Interviewer: The target is a bacterial CoA-binding domain-containing protein, or possibly one domain of it: MLSEETIYSFLNARSLAVFGVSRDPEKYGYKVYKTLKEKWLRVFAINPRADEVDGDPVYPNLHALPETPEAIVTVVPPEVTKQVVTDVLAAGIRKIWMQPGSEHEEAVRQAQESGATVVHGGPCIMVVAKTHLR

The starting binder is a nanobody, numbered sequentially rather than by an antibody scheme: QVKLQESGGGLVQPGESLTLSCAVSVRVSSILYLGWYRQAPGKQREMVASITSSGTTYYLDSVKGRFTVSRDNTKNTVKLQMNSLKPEDTAIYYCNAILEDDDELSLYWGQGTQVTVSS

Folding the sequences together gives this model.
Amino acid sequence: MLSEETIYSFLNARSLAVFGVSRDPEKYGYKVYKTLKEKWLRVFAINPRADEVDGDPVYPNLHALPETPEAIVTVVPPEVTKQVVTDVLAAGIRKIWMQPGSEHEEAVRQAQESGATVVHGGPCIMVVAKTHLR
Amino acid sequence: QVKLQESGGGLVQPGESLTLSCAVSVRVSSILYLGWYRQAPGKQREMVASITSSGTTYYLDSVKGRFTVSRDNTKNTVKLQMNSLKPEDTAIYYCNAILEDDDELSLYWGQGTQVTVSS
């Protein structure tokens, strides 16, 4: 569901975790993380294959975070998104943004059936955040 | 290196149609996401239409019913059919593609093509 209400509900989250943050500045996950760090006070980076990005900590998984984030963003391949969504819902998180190219149709259905706010189907959080937030 | 090249822009009158094409240098079927964005003078870039590898499409509300995104696997392109064009559709239109490379996602942009709808 791609309504403005769904997008706005997500943008009001106070803390975010980003799955798929890369140390490579040319990768989508790096760009997403750096953009969100400019807009939110609490943005956590998750990647099981990295331990830092530009001096910031990168956590291996959701359970390693110092707190449960209110919302999450996926910038991982679709099959990885499927597992991420299972873990996220089990942790009680109900605000999920799947970046373009990171969507998995079954993961969307699973999240929506659990009552989650799900952004999918094209909106890029880098573009939306720059438009709607300082 | 993946390359995207837009074509089909131009100057038209209100109510007319244009078809934009985006040629990609890799098999279009291997791309996870193809999107069309636009940027009008003095405004932020916004998503207009997109199509995923499974064929799911999304449209900006203001273009829904007027614009259609599609893949052409034979010509290895993605197209944006724009009908009933309005002056507010005037913008540079960009295609982008998201691919998986080395278990991570990579984003590629085209150079853009101008669409001008006279007022």
């Amino acid at each position: 569901m791609l309504s403005e209400e769904t997008i706005y509900s997500f943008l009001n989250a106070r803390s975010l975790a980003v799955f798929g943050v890369s140390r490579d500045p040319e990768k989508y996950g790096y760009k997403v993380y750096k953009t969100l760090k400019e807009k939110w006070l609490r943005v956590f980076a998750i990647n099981p294959r990295a331990d830092e990005v530009d001096g910031d900590p990168v956590y291996p998984n959701l359970h390693a975070l110092p707190e449960t984030p209110e919302a999450i963003v996926t910038v991982v391949p679709p099959e990885v998104t499927k597992q991420v969504v299972t873990d996220v819902l089990a942790a009680g998180i109900r605000k999920i943004w799947m970046q373009p190219g990171s969507e998995h149709e079954e993961a969307v259905r699973q999240a929506q059936e659990s009552g989650a706010t799900v952004v999918h189907g094209g909106p890029c959080i880098m573009v939306v955040a720059k438009t709607h937030l300082r | 290196q993946v390359k995207l090249q837009e074509s089909g822009g131009g100057l038209v009158q209100p109510g007319e149609s244009l078809t934009l094409s985006c040629a990609v240098s890799v098999r279009v079927s291997s791309i996870l996401y193809l999107g069309w964005y636009r940027q009008a003078p003095g405004k932020q870039r916004e998503m207009v239409a997109s199509i995923t590898s499974s064929g799911t499409t999304y449209y900006l509300d203001s273009v829904k019913g007027r614009f259609t995104v599609s893949r052409d696997n034979t010509k290895n392109t993605v197209k944006l059919q724009m009908n009933s064009l309005k002056p507010e559709d005037t913008a540079i239109y960009y295609c982008n593609a998201i691919l998986e490379d080395d278990d991570e996602l990579s984003l590629y942009w085209g150079q853009g093509t101008q669409v001008t709808v006279s007022s």

Where do they meet?

Designer: The nanobody's CDR3 lies against target Lys27, Tyr28 and Val75 to Pro77. CDR1 reaches target Pro100 and Gly101, while CDR2 and the framework meet target Gly121, Gly122 and Glu105. Every structure here, and every gain, loss or neutral effect, is computed rather than measured.

Interviewer: Each step changes the nanobody and is compared with the baseline, the best design so far. What does Ile98Val do in CDR3?

Designer: The modelled interface improves, and this becomes the baseline. Valine packs against target Tyr28, Pro100 and Gly101, just as isoleucine does. The contacts don't explain the gain, though a slightly smaller hydrophobic side chain may fit more comfortably.

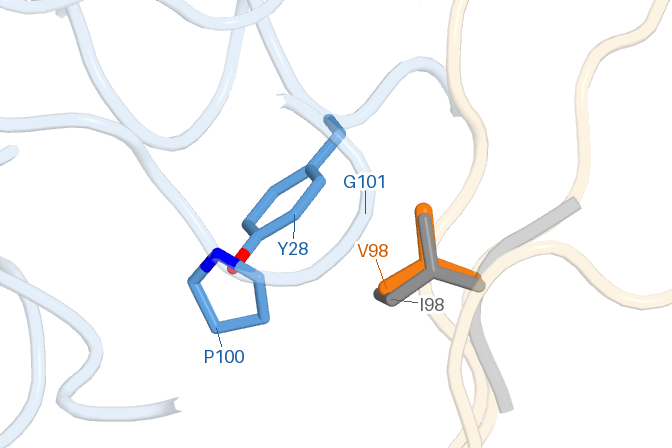
Ile98Val beside target Tyr28, Pro100 and Gly101, with the old side chain gray, the new one orange and target residues blue. The close-ups each come from a single predicted structure, whose polar contacts are dashed; the text goes by what most predictions agree on, which may be fewer bonds.

Interviewer: And Tyr58Gln/Leu105Asp?

Designer: Predicted binding is much weaker, with no reliable pose. In the baseline, CDR2's Tyr58 rests on target Gly121. CDR3's Leu105 nestles among target Tyr28, Val75, Val76, Pro77 and Ser102, and its backbone hydrogen-bonds to that of Tyr28. Burying a charge in that largely nonpolar pocket is probably costly, but either change could contribute.

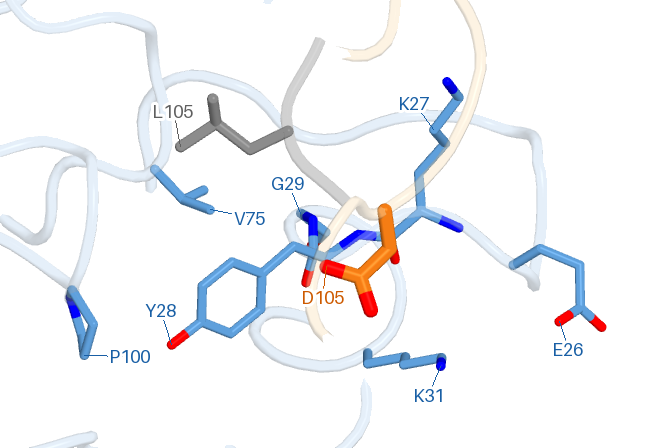
Leu105Asp laid onto the earlier design's pose, near target Lys27, Tyr28, Val75 and Pro100.

Interviewer: What about Tyr33Gln, in CDR1?

Designer: It is expected to reduce affinity. Tyrosine covers target Pro100, Gly101 and Gly122 and hydrogen-bonds to the Gly122 backbone. Glutamine keeps the Pro100 contact and bonds to the Gly101 backbone instead. Those differences alone may not account for the decline.

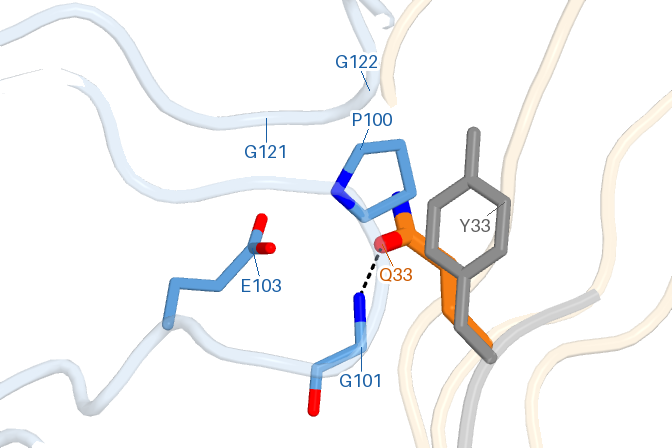
Tyr33Gln with target Pro100, Gly101 and Gly122.

Interviewer: How does Leu105Tyr fare?

Designer: The modelled interface deteriorates sharply, and the nanobody can no longer be placed with confidence. This change comes alone, so it shows that position 105 is sensitive. The pocket between target Tyr28 and Val75 to Pro77 probably suits leucine's shape and cannot take a long, rigid ring.

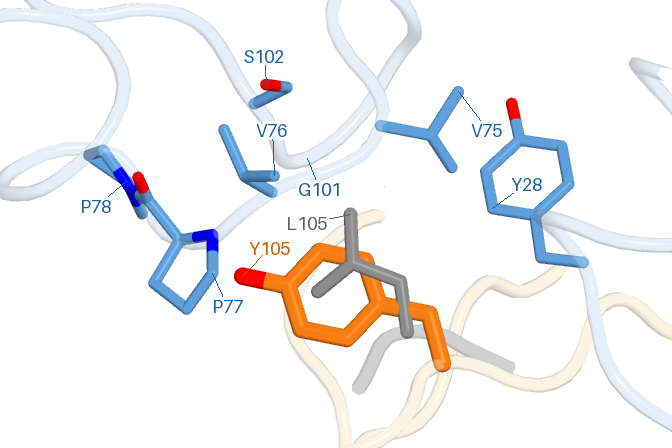
Leu105Tyr with target Tyr28, Val75, Val76 and Pro77.

Interviewer: What happens with Tyr33Thr?

Designer: Predicted binding is about the same, so the baseline stays. Threonine touches target Pro100 and bonds to the Gly101 backbone, giving up tyrosine's hold on Gly122. Binder Asp101 also loses its backbone hydrogen bond to target Lys27. Glutamine has the same partners at position 33 yet fares worse, a difference the contacts leave unexplained.

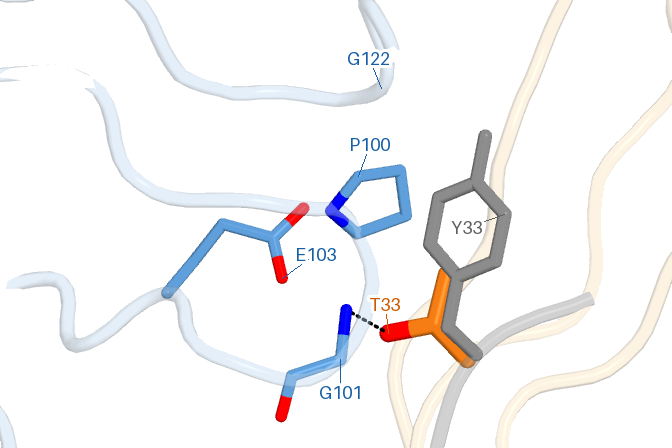
Tyr33Thr with target Pro100, Gly101 and Gly122.

Interviewer: And Tyr33Trp?

Designer: Expected affinity is essentially unchanged, and tyrosine stays. Tryptophan covers the same target residues, Pro100, Gly101 and Gly122, without the hydrogen bond to Gly122. That bond seems dispensable, and the position evidently accepts very different sizes.

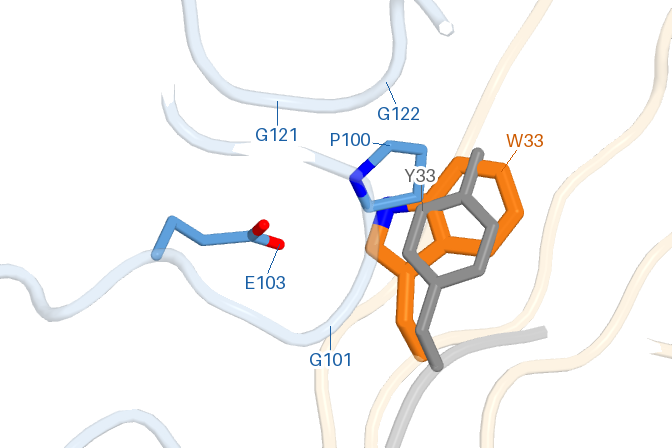
Tyr33Trp with target Pro100, Gly101 and Gly122.

Interviewer: What comes of Tyr33Asn/Leu107Gln?

Designer: The pair is expected to enhance affinity, and both join the baseline. Asn33 keeps the contact with target Pro100 and trades Gly101 and Gly122 for hydrogen bonds to target Glu103 and the Gly121 backbone. In CDR3, Gln107 lies against target Tyr28 as leucine does, and binder Thr52 now touches Glu103. A short amide may suit these polar partners, but neither change can be credited separately.

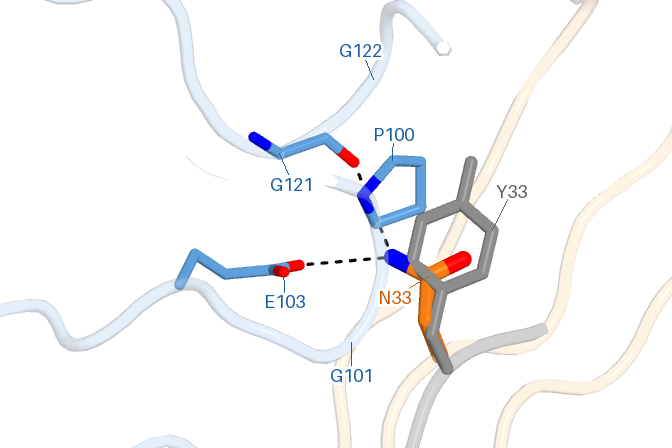
Tyr33Asn with target Pro100, Glu103, Gly121 and Gly122.

Interviewer: How about Thr52Ile, in CDR2?

Designer: Predicted binding is stronger, making this the new baseline. Threonine touches target Glu103, whereas isoleucine leans on target Glu105, plausibly against the nonpolar stem of its side chain. The gain comes despite lost hydrogen bonds from binder Asn33 to target Gly121 and from binder Tyr58 to target His120, so the packing may matter more.

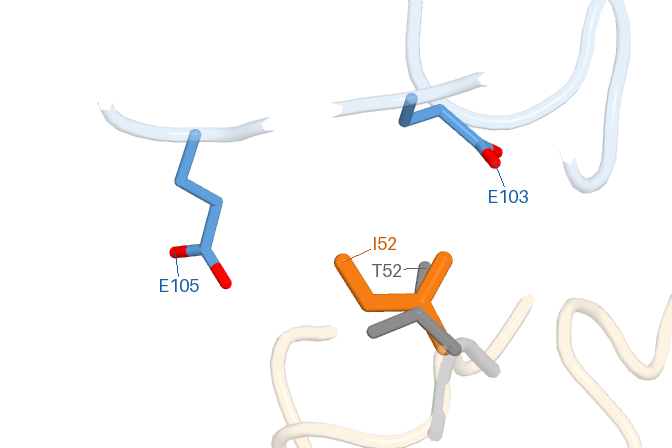
Thr52Ile with target Glu103 and Glu105.

Interviewer: What does Glu104His do in CDR3?

Designer: It is expected to reduce affinity greatly. Glutamate hydrogen-bonds to target Ser22 and lies along target Lys27. Histidine touches both but makes no hydrogen bond, and binder Asp101 loses its backbone bond to Lys27. That backbone bond also disappears in the neutral Tyr33Thr step, so the likelier causes are the missing Ser22 bond and the loss of negative charge beside a lysine.

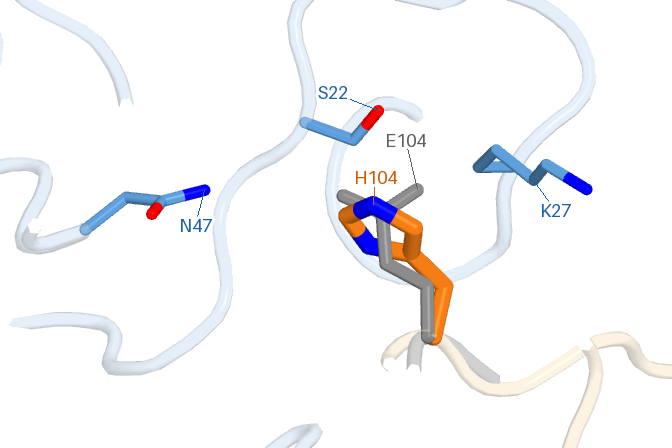
Glu104His with target Ser22, Lys27 and Asn47.

Interviewer: And Val98Trp?

Designer: Predicted binding is far weaker, and no dependable pose emerges. Valine sits against target Tyr28, Pro100 and Gly101. Since it outperforms even isoleucine, space is probably tight there, leaving no room for tryptophan's double ring.

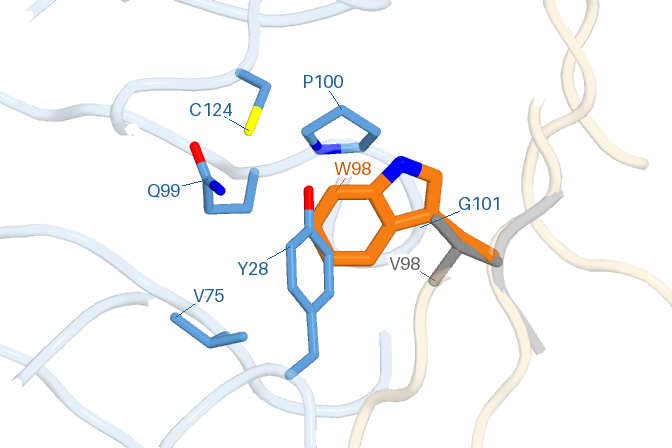
Val98Trp laid onto the earlier design's pose, near target Tyr28, Pro100 and Gly101.

Interviewer: What is the effect of Tyr58Ser/Tyr59His, in CDR2?

Designer: The modelled interface deteriorates. Tyr58 spans target His120 and Gly121; serine gains a hydrogen bond to the Gly121 backbone but no longer reaches His120. Tyr59 only grazes target Leu2, and histidine finds no lasting contact. I suspect the lost ring at 58, although this step doesn't separate the changes.

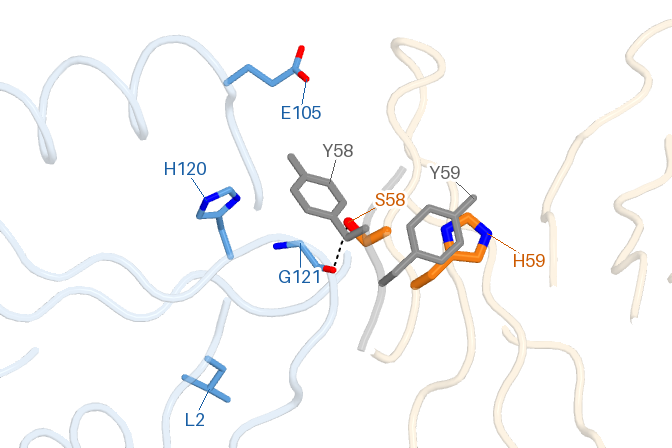
Tyr58Ser/Tyr59His with target Leu2, His120 and Gly121.

Interviewer: What about Val98Asn/Leu105Val?

Designer: Together they are expected to reduce affinity. Asn98 keeps only target Pro100, losing Tyr28 and Gly101. Val105 still meets target Tyr28, Val76 and Pro77 and picks up Gly101, but loses Val75, Ser102 and the backbone bond to Tyr28.

Elsewhere, binder Asp101 loses its backbone bond and salt bridge to target Lys27, and binder Asp103 its salt bridge to target Arg49. New links from binder Glu104 to Lys27 and binder Tyr58 to target His120 apparently don't compensate. Poorer hydrophobic filling at either position could unsettle the loop.

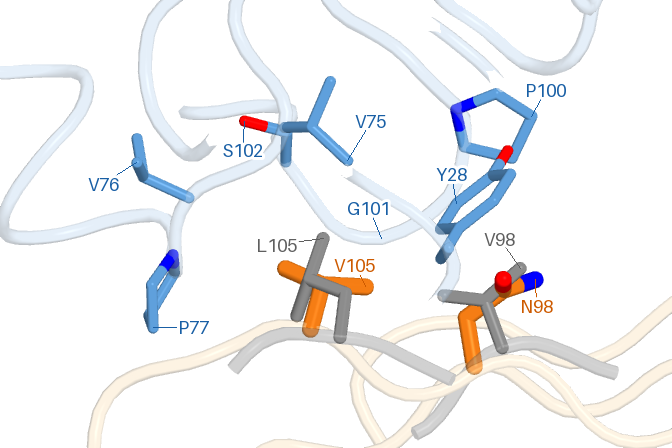
Val98Asn/Leu105Val with target Tyr28, Val75 to Pro77, Pro100 and Gly101.

Interviewer: How does Tyr59Leu/Ser106Leu turn out?

Designer: The modelled interface holds roughly level, and neither change is kept. Tyr59 just brushes target Leu2, as CDR3's Ser106 does target Lys27 and Tyr28, and neither leucine makes a stable contact. Binder Asp101 again loses its backbone bond to Lys27. Both positions appear peripheral.

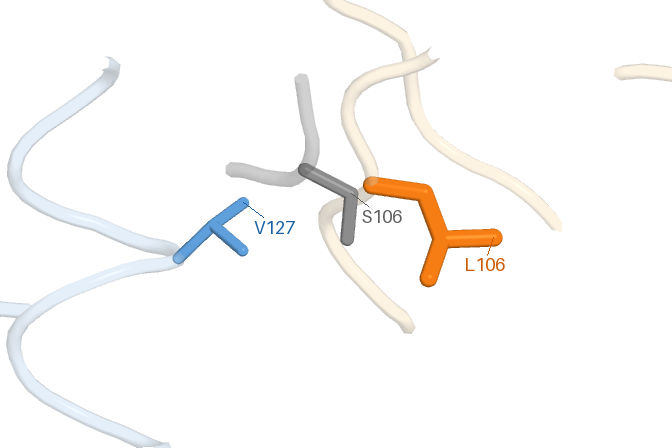
Ser106Leu near target Val127, with the old binder laid onto the new pose.

Interviewer: And Thr56Tyr, in CDR2?

Designer: Predicted binding is weaker. Threonine hydrogen-bonds to target Glu105, which tyrosine hardly reaches, and binder Ile52 loses its packing on that same glutamate. Both side chains carry a hydroxyl, but tyrosine's probably sits too far out to serve.

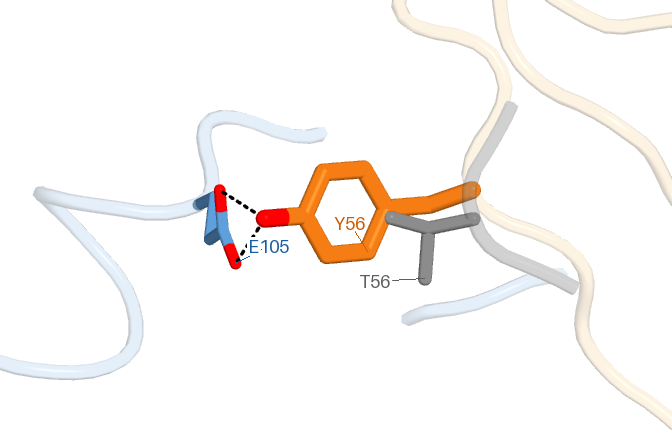
Thr56Tyr with target Glu105.

Interviewer: What does Tyr58Asn/Glu100Thr do?

Designer: The modelled interface deteriorates, so the baseline stands. Like serine, Asn58 bonds to the backbone of target Gly121 and loses His120. In CDR3, Thr100 keeps little of glutamate's contact with target Pro77. Binder Asp101 now merely touches target Lys27, whose salt bridge passes to binder Glu104, and binder Asp103 loses its bridge to target Arg49. Reduced packing at either changed position could be responsible.

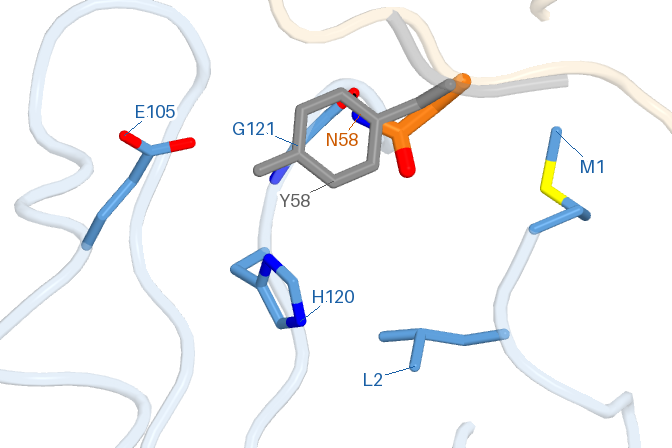
Tyr58Asn with target Leu2, Glu105, His120 and Gly121.

Interviewer: Which design is best overall?

Designer: The one carrying Tyr33Asn/Thr52Ile/Ile98Val/Leu107Gln. Its predicted binding is much stronger than the starting nanobody's, and its interface is modelled with confidence. Its sequence is: QVKLQESGGGLVQPGESLTLSCAVSVRVSSILNLGWYRQAPGKQREMVASIISSGTTYYLDSVKGRFTVSRDNTKNTVKLQMNSLKPEDTAIYYCNAVLEDDDELSQYWGQGTQVTVSS

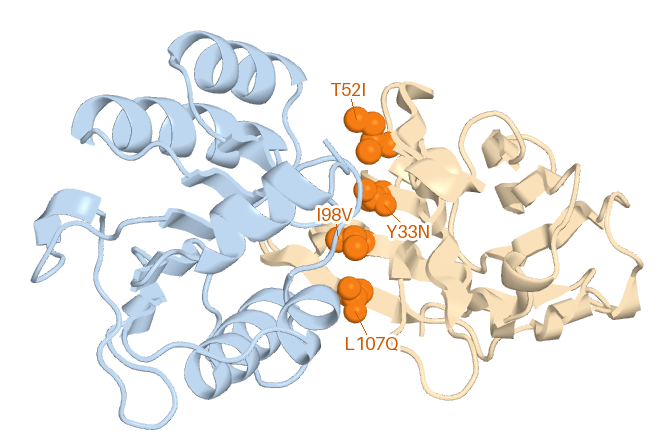
The whole final complex, with the target pale blue, the binder pale orange and side chains that differ from the start as orange spheres.

Interviewer: So what does this target want from a binder?

Designer: The predictions favor closely fitted hydrophobic side chains in CDR3: leucine at 105, between target Tyr28 and Val75 to Pro77, and valine at 98, against target Tyr28, Pro100 and Gly101. Around them they favor acids, especially binder Glu104 by target Ser22 and Lys27, with binder Asp101 and Asp103 pairing with target Lys27 and Arg49.

In CDR2, they favor isoleucine at 52 and a short hydrogen-bonding side chain at 56, both on target Glu105. Tyr58, over target His120 and Gly121, looks worth keeping, though it is only ever replaced alongside another change. Binder position 33 is more flexible, with asparagine favored in combination with Gln107, and positions 59 and 106 seem to contribute little.

The predictions count against large rings at 56, 98 and 105, histidine at 104 and glutamine at 33. On the less direct evidence of paired changes, they also disfavor a polar side chain at 98 and a charged or shorter one at 105.